# Antibody Fv designs against a DUF5062 family protein from Aliagarivorans

Target: MKTYKHEAQMLKKALQVGELYAQQRGFAKFPAGTSEKDKVAAIYMLLAEDKQLTPLPKDKQTGPEMRHKLVLWLAKQLPEDHYLLET

Starting design: VH: EVQLVESGGGLVQPGGSLRLSCEASEIILSKYMMNWVRQAPGKGLEWVSIINVAGQTDYADSVKGRFTISRDNSKNTMYLQMNSLRAEDTAVYYCARGSLVRGLDFWGQGTLVTVSS VL: QSVLTQPPSVSAAPGQKVTISCSGSSSKLDEYDISWYQQLPGTAPKLLIYDDRMRPSGIPDRFSGSKSGTSATLGITGLQTGDEADYYCGTWDLITNSWVFGGGTKLTVL

Predicted structure:
């Protein structure tokens, strides 16, 4: 299980990049006031559908597990020398 | 090497129209968020418009209803149709490529639009 | 959305260092990824820094970026006459789907 030094910042960046990915796929902006939980779930499901990440088993599709999957997906998008990749 | 080349600038009277082009080489333009950014003489950068990978568009309030961004994938070219031009639209117009993680990472050299009576 | 405020000009001698600030309005910049652009005289802007502190390939390490609180900073050490340019900070605003730029800072190398 990989843990990043900047895990909270990684998640924040993953949501920003994930929202931009969703817009490029043709989805509308999230409505104002959309919760982090709802954004995480929507982006996770989109990325899983697009085979950008390996889906969690049904009994593991929890908030924390989905957040971690988004962090791992972001790590693949960043250049190798990006400071967020520090462990 | 990636290149973005703008063309179509020139002198036009207020109320007139121009169409700018941005032709890309060494990249497939439709795979990126593409932007127009302008710079009035002696002034700073002002974002104008974006077309994303899905073809959705957005505009600065100052140009909404007058400018239209579009893309022709068969020509690997982006356009800016500018109608109802005003003196304050006088600027060098740049096309610029956006990426998911790196901001505006390639810029063309610009094309000058002068709106003068 | 936030206005990004930069000083209109800064200057220093060759070999010295300077910093250029980019301030948000009253809101914190920690929700925004700041990029910096260099515009040499008579040329197009060029990406210098992205994600607050990351250098694209080919940008020398004497250019650095940082961000804290309501401010982002571009640092340039070992100033060269070729660094004389206009410098802009910028960010993509996901709410408005637009780029926001600072007003620019003219660096003079004396």
């Amino acid at each position: 299980m990989k843990t990043y030094k900047h895990e909270a910042q990684m998640l924040k960046k993953a949501l920003q990049v994930g929202e931009l990915y969703a817009q490029q796929r043709g989805f509308a902006k999230f409505p104002a006031g959309t919760s982090e939980k709802d954004k995480v779930a929507a982006i996770y499901m989109l990325l899983a559908e697009d085979k950008q990440l390996t889906p969690l088993p049904k009994d593991k599709q929890t908030g924390p597990e989905m957040r971690h999957k988004l962090v791992l997906w972001l790590a693949k998008q960043l250049p190798e020398d990006h400071y967020l990749l520090e462990t | 090497e990636v290149q973005l080349v703008e063309s179509g600038g020139g002198l036009v009277q207020p109320g007139g129209s121009l169409r700018l082009s941005c032709e890309a080489s060494e990249i497939i333009l439709s795979k990126y968020m593409m932007n127009w950014v302008r710079q009035a003489p002696g002034k700073g950068l002002e974002w104008v418009s974006i077309i994303n990978v899905a073809g959705q568009t957005d505009y600065a309030d100052s140009v909404k209803g007058r400018f239209t961004i579009s893309r022709d994938n068969s020509k690997n070219t982006m356009y800016l149709q500018m109608n109802s031009l005003r003196a304050e639209d006088t600027a060098v117009y740049y096309c610029a490529r956006g990426s998911l993680v790196r901001g505006l990472d390639f810029w063309g050299q610009g094309t000058l639009v002068t709106v003068s009576s | 959305q936030s206005v990004l405020t930069q000083p209109p000009s800064v200057s220093a001698a060759p070999g010295q260092k300077v910093t250029i600030s980019c301030s948000g309005s009253s809101s914190k910049l920690d929700e925004y990824d700041i990029s910096w652009y260099q515009q040499l005289p008579g040329t197009a802007p060029k990406l210098l820094i992205y994600d607050d502190r990351m250098r694209p390939s080919g940008i020398p390490d004497r250019f650095s970026g940082s961000k804290s609180g309501t401010s982002a900073t571009l640092g340039i050490t070992g100033l060269q006459t070729g660094d004389e340019a206009d410098y802009y900070c910028g960010t993509w605003d996901l709410i408005t789907n637009s780029w926001v730029f600072g007003g620019g800072t003219k660096l003079t190398v004396l």

Everything below, the structures and the verdicts on each design, is a structure prediction model's opinion of the interface; nothing was measured in a lab. Residues are numbered sequentially along each chain, with H: for the heavy chain and L: for the light chain; residues without a prefix belong to the target.

## H:V53A + L:I95W + L:N97W

The starting design served as the first reference. In it, H:V53 in CDR-H2 packed against Q24. In CDR-L3, L:I95 only grazed K29, while L:N97 hydrogen-bonded to Q23 and packed on K29.

The modelled interaction stayed about as strong, so the reference was kept. H:A53 still packed on Q24 and added a backbone-to-backbone hydrogen bond there. L:W95 packed on A32 and made a backbone hydrogen bond to K29, and L:W97 kept the bond to Q23. The larger aromatic surface probably added contact, but the prediction gave it no net credit.

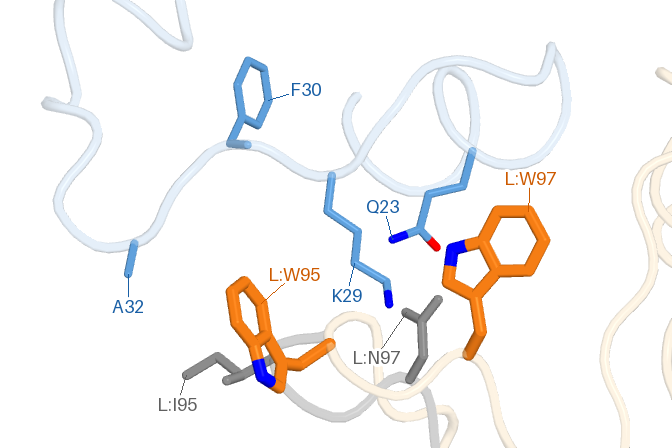
L:N97W and L:I95W beside Q23, K29, F30 and A32, with old side chains in gray, new ones in orange and target residues in blue. Each close-up shows one of several predicted models, with close polar atoms joined by dashes; the text counts only contacts that most of the models share.

## L:D30A + L:D33S + L:R53I

Two of these swaps sit in CDR-L1, where L:D30 gave a backbone hydrogen bond to K12 and L:D33 formed a salt bridge with K13. The third is in CDR-L2, where L:R53 packed on Y83.

Again there was no clear change, and the reference stood. L:S33 replaced the salt bridge with a hydrogen bond to K13, L:A30 moved its backbone bond to Q16, and L:I53 still packed on Y83. Serine is polar enough to keep a partner in K13, which may be why losing the charge cost so little here.

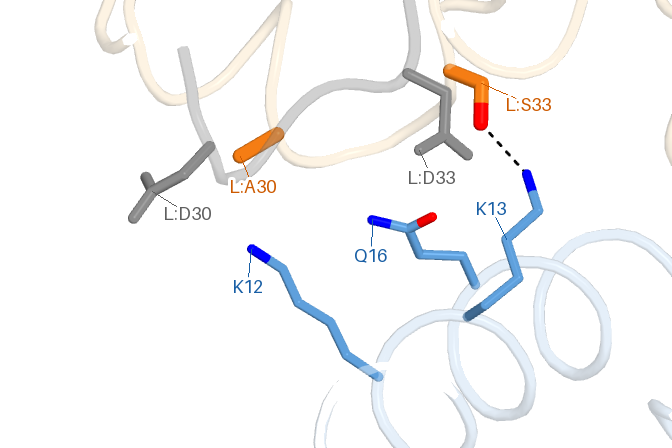
L:D33S and L:D30A near K12, K13 and Q16.

## H:V101D + L:D30L + L:Y50L + L:L94F

H:V101 in CDR-H3 packed on V17 and L78, and L:L94 in CDR-L3 packed on Q16 and L20. L:D30 held its backbone bond to K12, while L:Y50, a framework residue, lightly touched P79 and H82.

The modelled interaction became much weaker, and the reference was unchanged. The model could not place this design with any confidence, so its new contacts cannot be read. One likely contributor is H:D101, which would put a charge against greasy V17 and L78, but four swaps came together and none can be blamed alone.

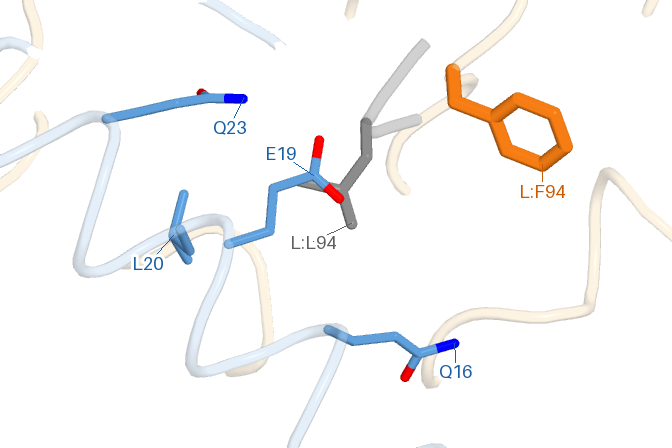
L:L94F, with the variant laid onto the earlier design's pose, near Q16, E19, L20 and Q23.

## H:L100M + L:E31R + L:N97D

H:L100, in CDR-H3, packed on V17, L20 and Y21. L:E31 in CDR-L1 made a backbone hydrogen bond to Q16, and L:N97 contacted Q23 and K29 as before.

This design was predicted to bind more weakly, and the reference stayed in place. H:M100 still packed on V17 and L20 but traded Y21 for Q16, and its backbone bonded to K13. L:R31 kept its backbone bond, while L:D97 was left with only slight contact. H:M33 lost its packing on Q24, and H:V101 its packing on V17. Arginine at L:31 may have hurt by bringing positive charge towards K12 and K13.

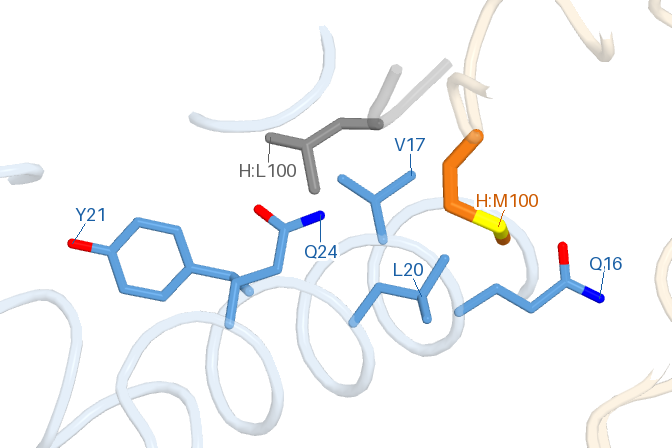
H:L100M near Q16, V17, L20, Y21 and Q24.

## H:V53T + L:D30E + L:D33P

The reference had H:V53 packed on Q24, L:D30 bonded through its backbone to K12, and L:D33 paired with K13.

The predicted strength held roughly level, although the binder settled in a shifted pose; the reference did not change. H:T53 now hydrogen-bonded to Y21 and packed on Q52. L:E30 lost its lasting contact and L:P33 just brushed L20. L:E31 gained a salt bridge with K29 but gave up its bond to Q16, and L:R53 left Y83. Gains and losses seem to have roughly cancelled.

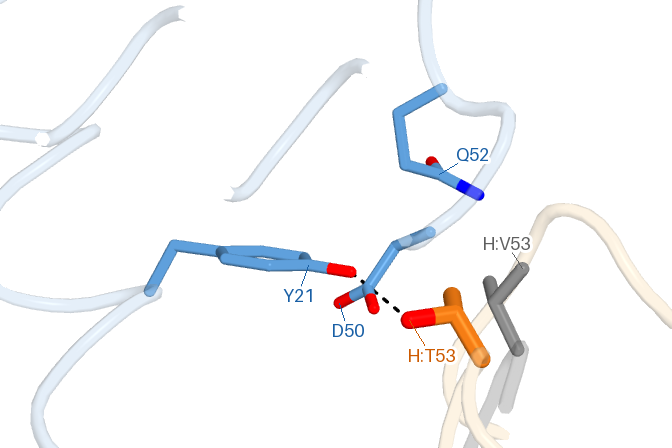
H:V53T, with the old binder laid onto the new pose, near Y21, D50 and Q52.

## H:V53I + H:L100R + L:D51S

H:V53 packed on Q24 and H:L100 on V17, L20 and Y21. L:D51, in CDR-L2, made a salt bridge with K13 and a hydrogen bond to H82.

The modelled interaction weakened greatly, and the reference was retained. No trustworthy placement emerged, so the new contacts are unknown. Arginine at H:100 would set a charged group among greasy residues, a plausible part of the problem, though the set does not separate it from the other swaps.

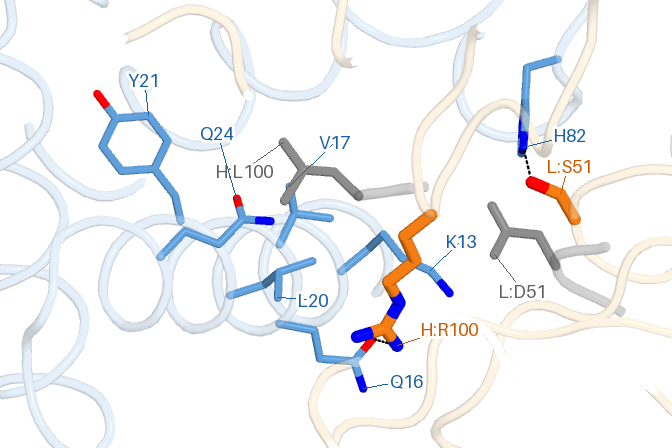
H:L100R and L:D51S near K13, Q16, V17, L20, Y21, Q24 and H82.

## H:N52H + L:D30W + L:M54N

H:N52 in CDR-H2 lightly touched Q23 and Q24, and L:D30 bonded to K12 through its backbone. L:M54 in CDR-L2 packed on D81, H82 and Y83.

Predicted binding fell sharply, leaving the reference as it was. The model gave no dependable pose to inspect. Asparagine is smaller and more polar than methionine, so packing near Y83 probably suffered, but that alone may not account for the drop.

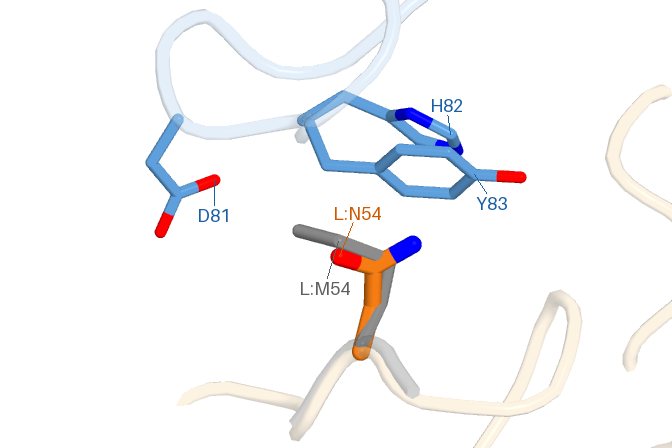
L:M54N near D81, H82 and Y83.

## L:D51Y + L:R53W + L:I95W

L:D51 paired with K13 and bonded to H82, L:R53 packed on Y83, and L:I95 grazed K29.

This design also came out much weaker in the model, and the reference carried on. The binder's position was too uncertain for contacts to be compared. L:I95W had been tolerated in an earlier set, so the two bulky aromatics in CDR-L2 are the likelier source of trouble, perhaps through crowding.

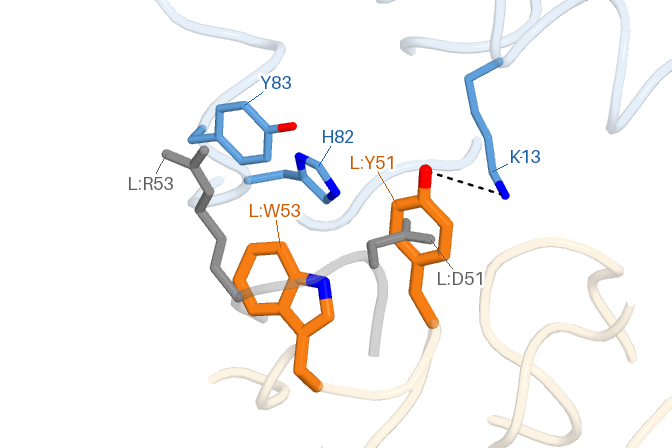
L:D51Y and L:R53W near K13, H82 and Y83.

## H:L100R + L:D30R + L:D51N

H:L100 supplied greasy packing on V17, L20 and Y21, L:D30 a backbone bond to K12, and L:D51 a salt bridge with K13.

The modelled interaction was far weaker, and the reference remained. Once more the prediction did not commit to a pose. Charge offers a reasonable explanation: two arginines were added and one acid removed close to K12 and K13, although the individual effects are not resolved.

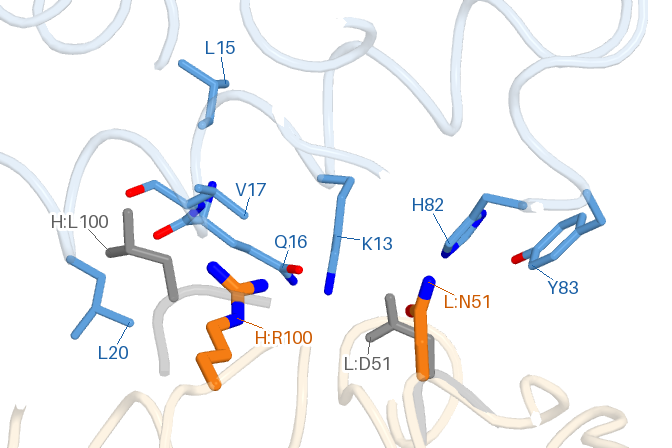
H:L100R and L:D51N, with the variant laid onto the earlier design's pose, near K13, L15, Q16, V17, L20, H82 and Y83.

## H:S99R + H:R102S + L:R53N + L:N97D

In CDR-H3, H:S99 had no lasting contact and H:R102 only skimmed P79. L:R53 packed on Y83, and L:N97 bonded to Q23 and packed on K29.

Predicted binding dropped by a large margin, so the reference held. The interface could not be modelled reliably. An acid at L:97 should suit nearby K29 on charge alone, so the old contacts do not explain this result.

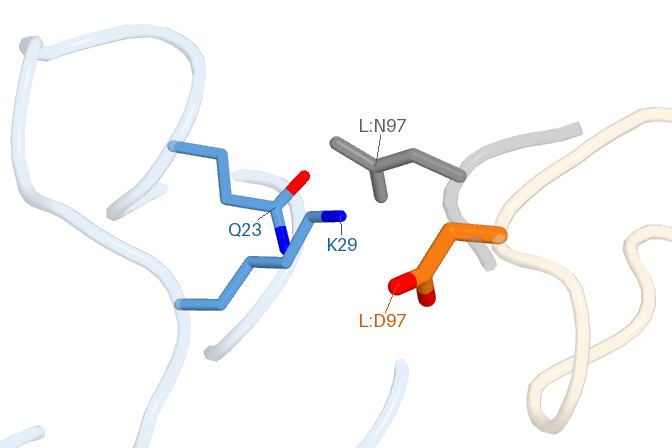
L:N97D, with the variant laid onto the earlier design's pose, near Q23 and K29.

## H:L100A + L:D30N + L:L94I

H:L100 packed on V17, L20 and Y21, L:D30 bonded to K12 through its backbone, and L:L94 packed on Q16 and L20.

The modelled interaction got weaker, and the reference was kept. The pose shifted: H:A100 still packed on L20 and Y21 but lost V17, L:N30 had no stable contact, and L:I94 moved to Q23 and K29. H:M33 picked up Y21, while L:D51 lost its bond to H82 and L:R53 its packing on Y83. Alanine's smaller greasy surface probably contributed.

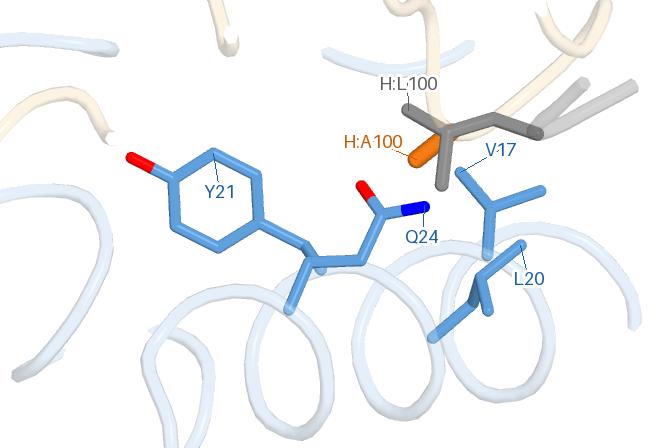
H:L100A near V17, L20, Y21 and Q24.

## H:L100I + L:Y50F + L:D51P

H:L100 had the same three packing partners, L:Y50 brushed P79 and H82, and L:D51 contacted K13 and H82.

Predicted strength was essentially unchanged, and so was the reference. In another shifted pose, H:I100 barely met V17 and L20, and L:F50 lost its contact. L:P51 gave up the salt bridge but packed on H82 and Y83, while H:Q56 packed on Q24 and R25 and H:V101 moved to K13. This new packing may have offset what was lost.

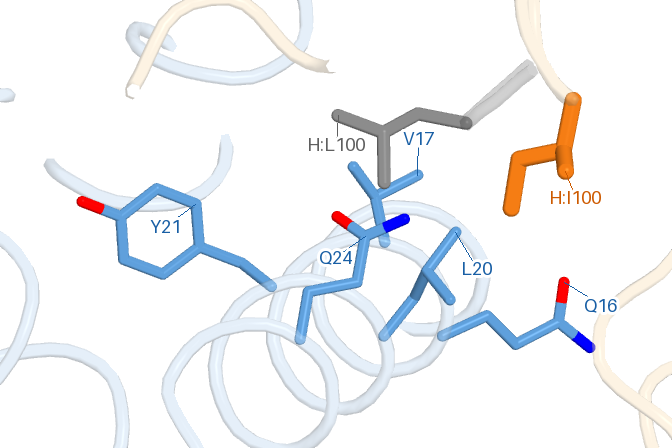
H:L100I near Q16, V17, L20, Y21 and Q24.

## H:V53T + L:W92Y + L:N97V

H:V53 packed on Q24. In CDR-L3, L:W92 hardly touched L20, and L:N97 bonded to Q23 and packed on K29.

The modelled interaction got stronger, and this design became the new reference. H:T53 kept its packing on Q24 and added two hydrogen bonds there, one between backbones and one from its side chain to the target's backbone. L:Y92 packed on L20 and bonded to Q23, while L:V97 kept only faint contact with Q23. Threonine can both pack and hydrogen-bond, which probably helped, but the share owed to each swap is unknown.

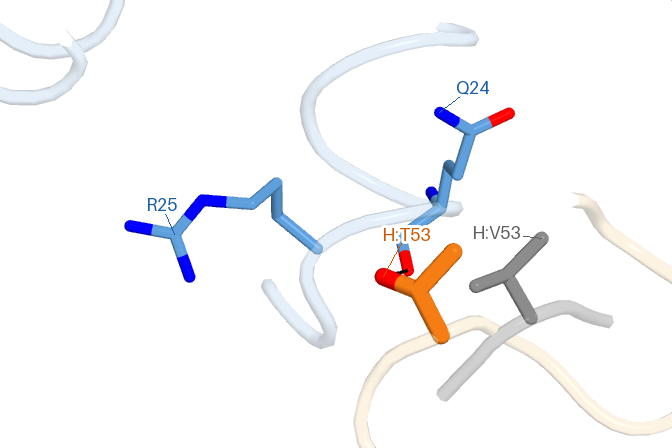
H:V53T near Q24 and R25.

## H:M33L + H:G98Q + L:I95D

In the new reference, H:M33 in CDR-H1 packed on Q24, H:G98 in CDR-H3 made no lasting contact, and L:I95 had a backbone hydrogen bond to K29.

Predicted binding improved again, and all three swaps passed into the reference. H:L33 packed on L20 as well as Q24, and H:Q98 lightly touched L20. L:D95 kept its backbone bond but sat near E19, a like charge that should be mildly unfavorable. L:Y92 and L:V97 also packed on Q23. The added greasy contact with L20 is a likely contributor.

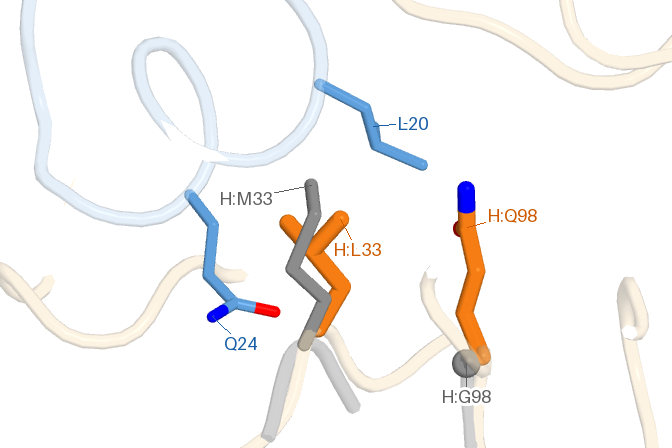
H:M33L and H:G98Q near L20 and Q24.

## H:I28K + H:T57G + L:D30A + L:E31D

H:I28 in CDR-H1 and H:T57 in CDR-H2 had no lasting contact with the target. L:D30 and L:E31 made backbone hydrogen bonds to K12 and Q16.

The modelled interaction strengthened, and this design replaced the reference. L:D31 kept the bond to Q16 and gained packing and a salt bridge with K12, while L:A30 just touched K12. L:L94 added packing on Q16. Against that, H:N52 and H:Q56 lost side-chain hydrogen bonds to the backbones of Q23 and G26. The K12 salt bridge, a pairing of opposite charges, probably helped; H:K28 and H:G57 still made no contact that would explain a benefit.

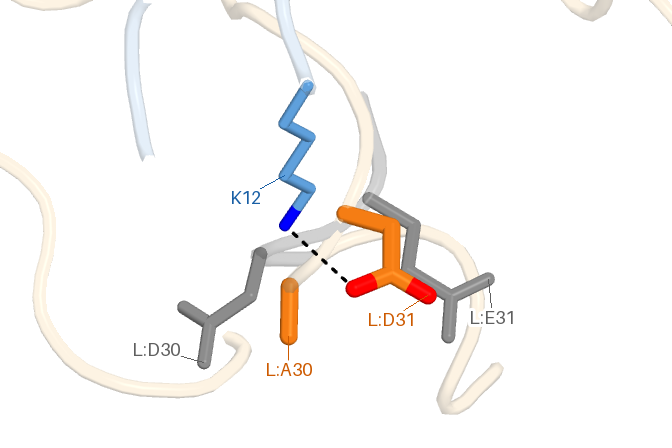
L:E31D and L:D30A near K12.

## The final design

The last design was the overall best, with a predicted interaction far stronger than the starting one. It carries H:I28K, H:M33L, H:V53T, H:T57G, H:G98Q, L:D30A, L:E31D, L:W92Y, L:I95D and L:N97V.

Final design: VH: EVQLVESGGGLVQPGGSLRLSCEASEIKLSKYLMNWVRQAPGKGLEWVSIINTAGQGDYADSVKGRFTISRDNSKNTMYLQMNSLRAEDTAVYYCARQSLVRGLDFWGQGTLVTVSS VL: QSVLTQPPSVSAAPGQKVTISCSGSSSKLADYDISWYQQLPGTAPKLLIYDDRMRPSGIPDRFSGSKSGTSATLGITGLQTGDEADYYCGTYDLDTVSWVFGGGTKLTVL

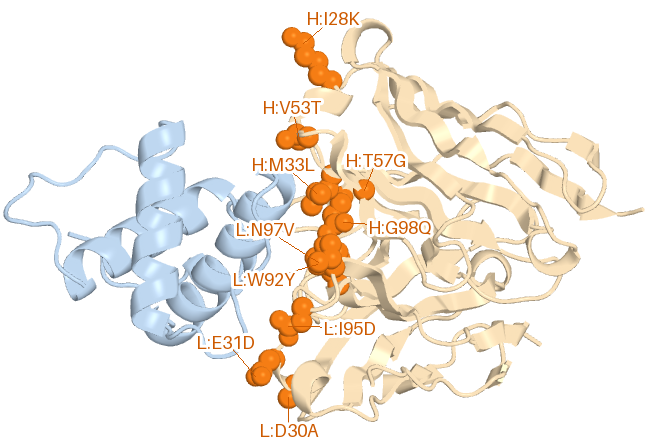
The whole final complex, with the target in pale blue, the binder in pale orange, and side chains that differ from the start as orange spheres.

## What this target wants from a binder

The predictions favor a greasy center. H:L33, H:L100 and L:L94 pack around L20, and H:V101 covers V17 and L78. At H:100, leucine was never bettered: methionine and alanine came in weaker sets, arginine in two much weaker ones, and isoleucine held level only in a shifted pose. Charge at H:100 or H:101 is best avoided.

Around that center, the predictions favor acids facing the lysines. In the final model L:D31 pairs with K12, and L:D33 and L:D51 with K13. These pairings are not all essential: serine and proline at L:33 held level, as did proline at L:51, whereas serine, tyrosine and asparagine at L:51 all came in much weaker sets. At L:30, alanine was tolerated and later carried forward, while leucine, tryptophan and arginine appeared only in much weaker ones.

Near Q24, H:53 suits a small side chain that can hydrogen-bond. Threonine did well in one set and held level in another, alanine held level, and isoleucine appeared only in a much weaker set. L:Y92 adds packing on L20 and a bond to Q23.

At the Y83 edge, the model favors keeping L:M54 and L:R53. Isoleucine at L:53 was tolerated, but tryptophan and asparagine fell in much weaker sets. Since every design changed several residues at once, these are leanings rather than rules, and testing the swaps singly would show which ones matter.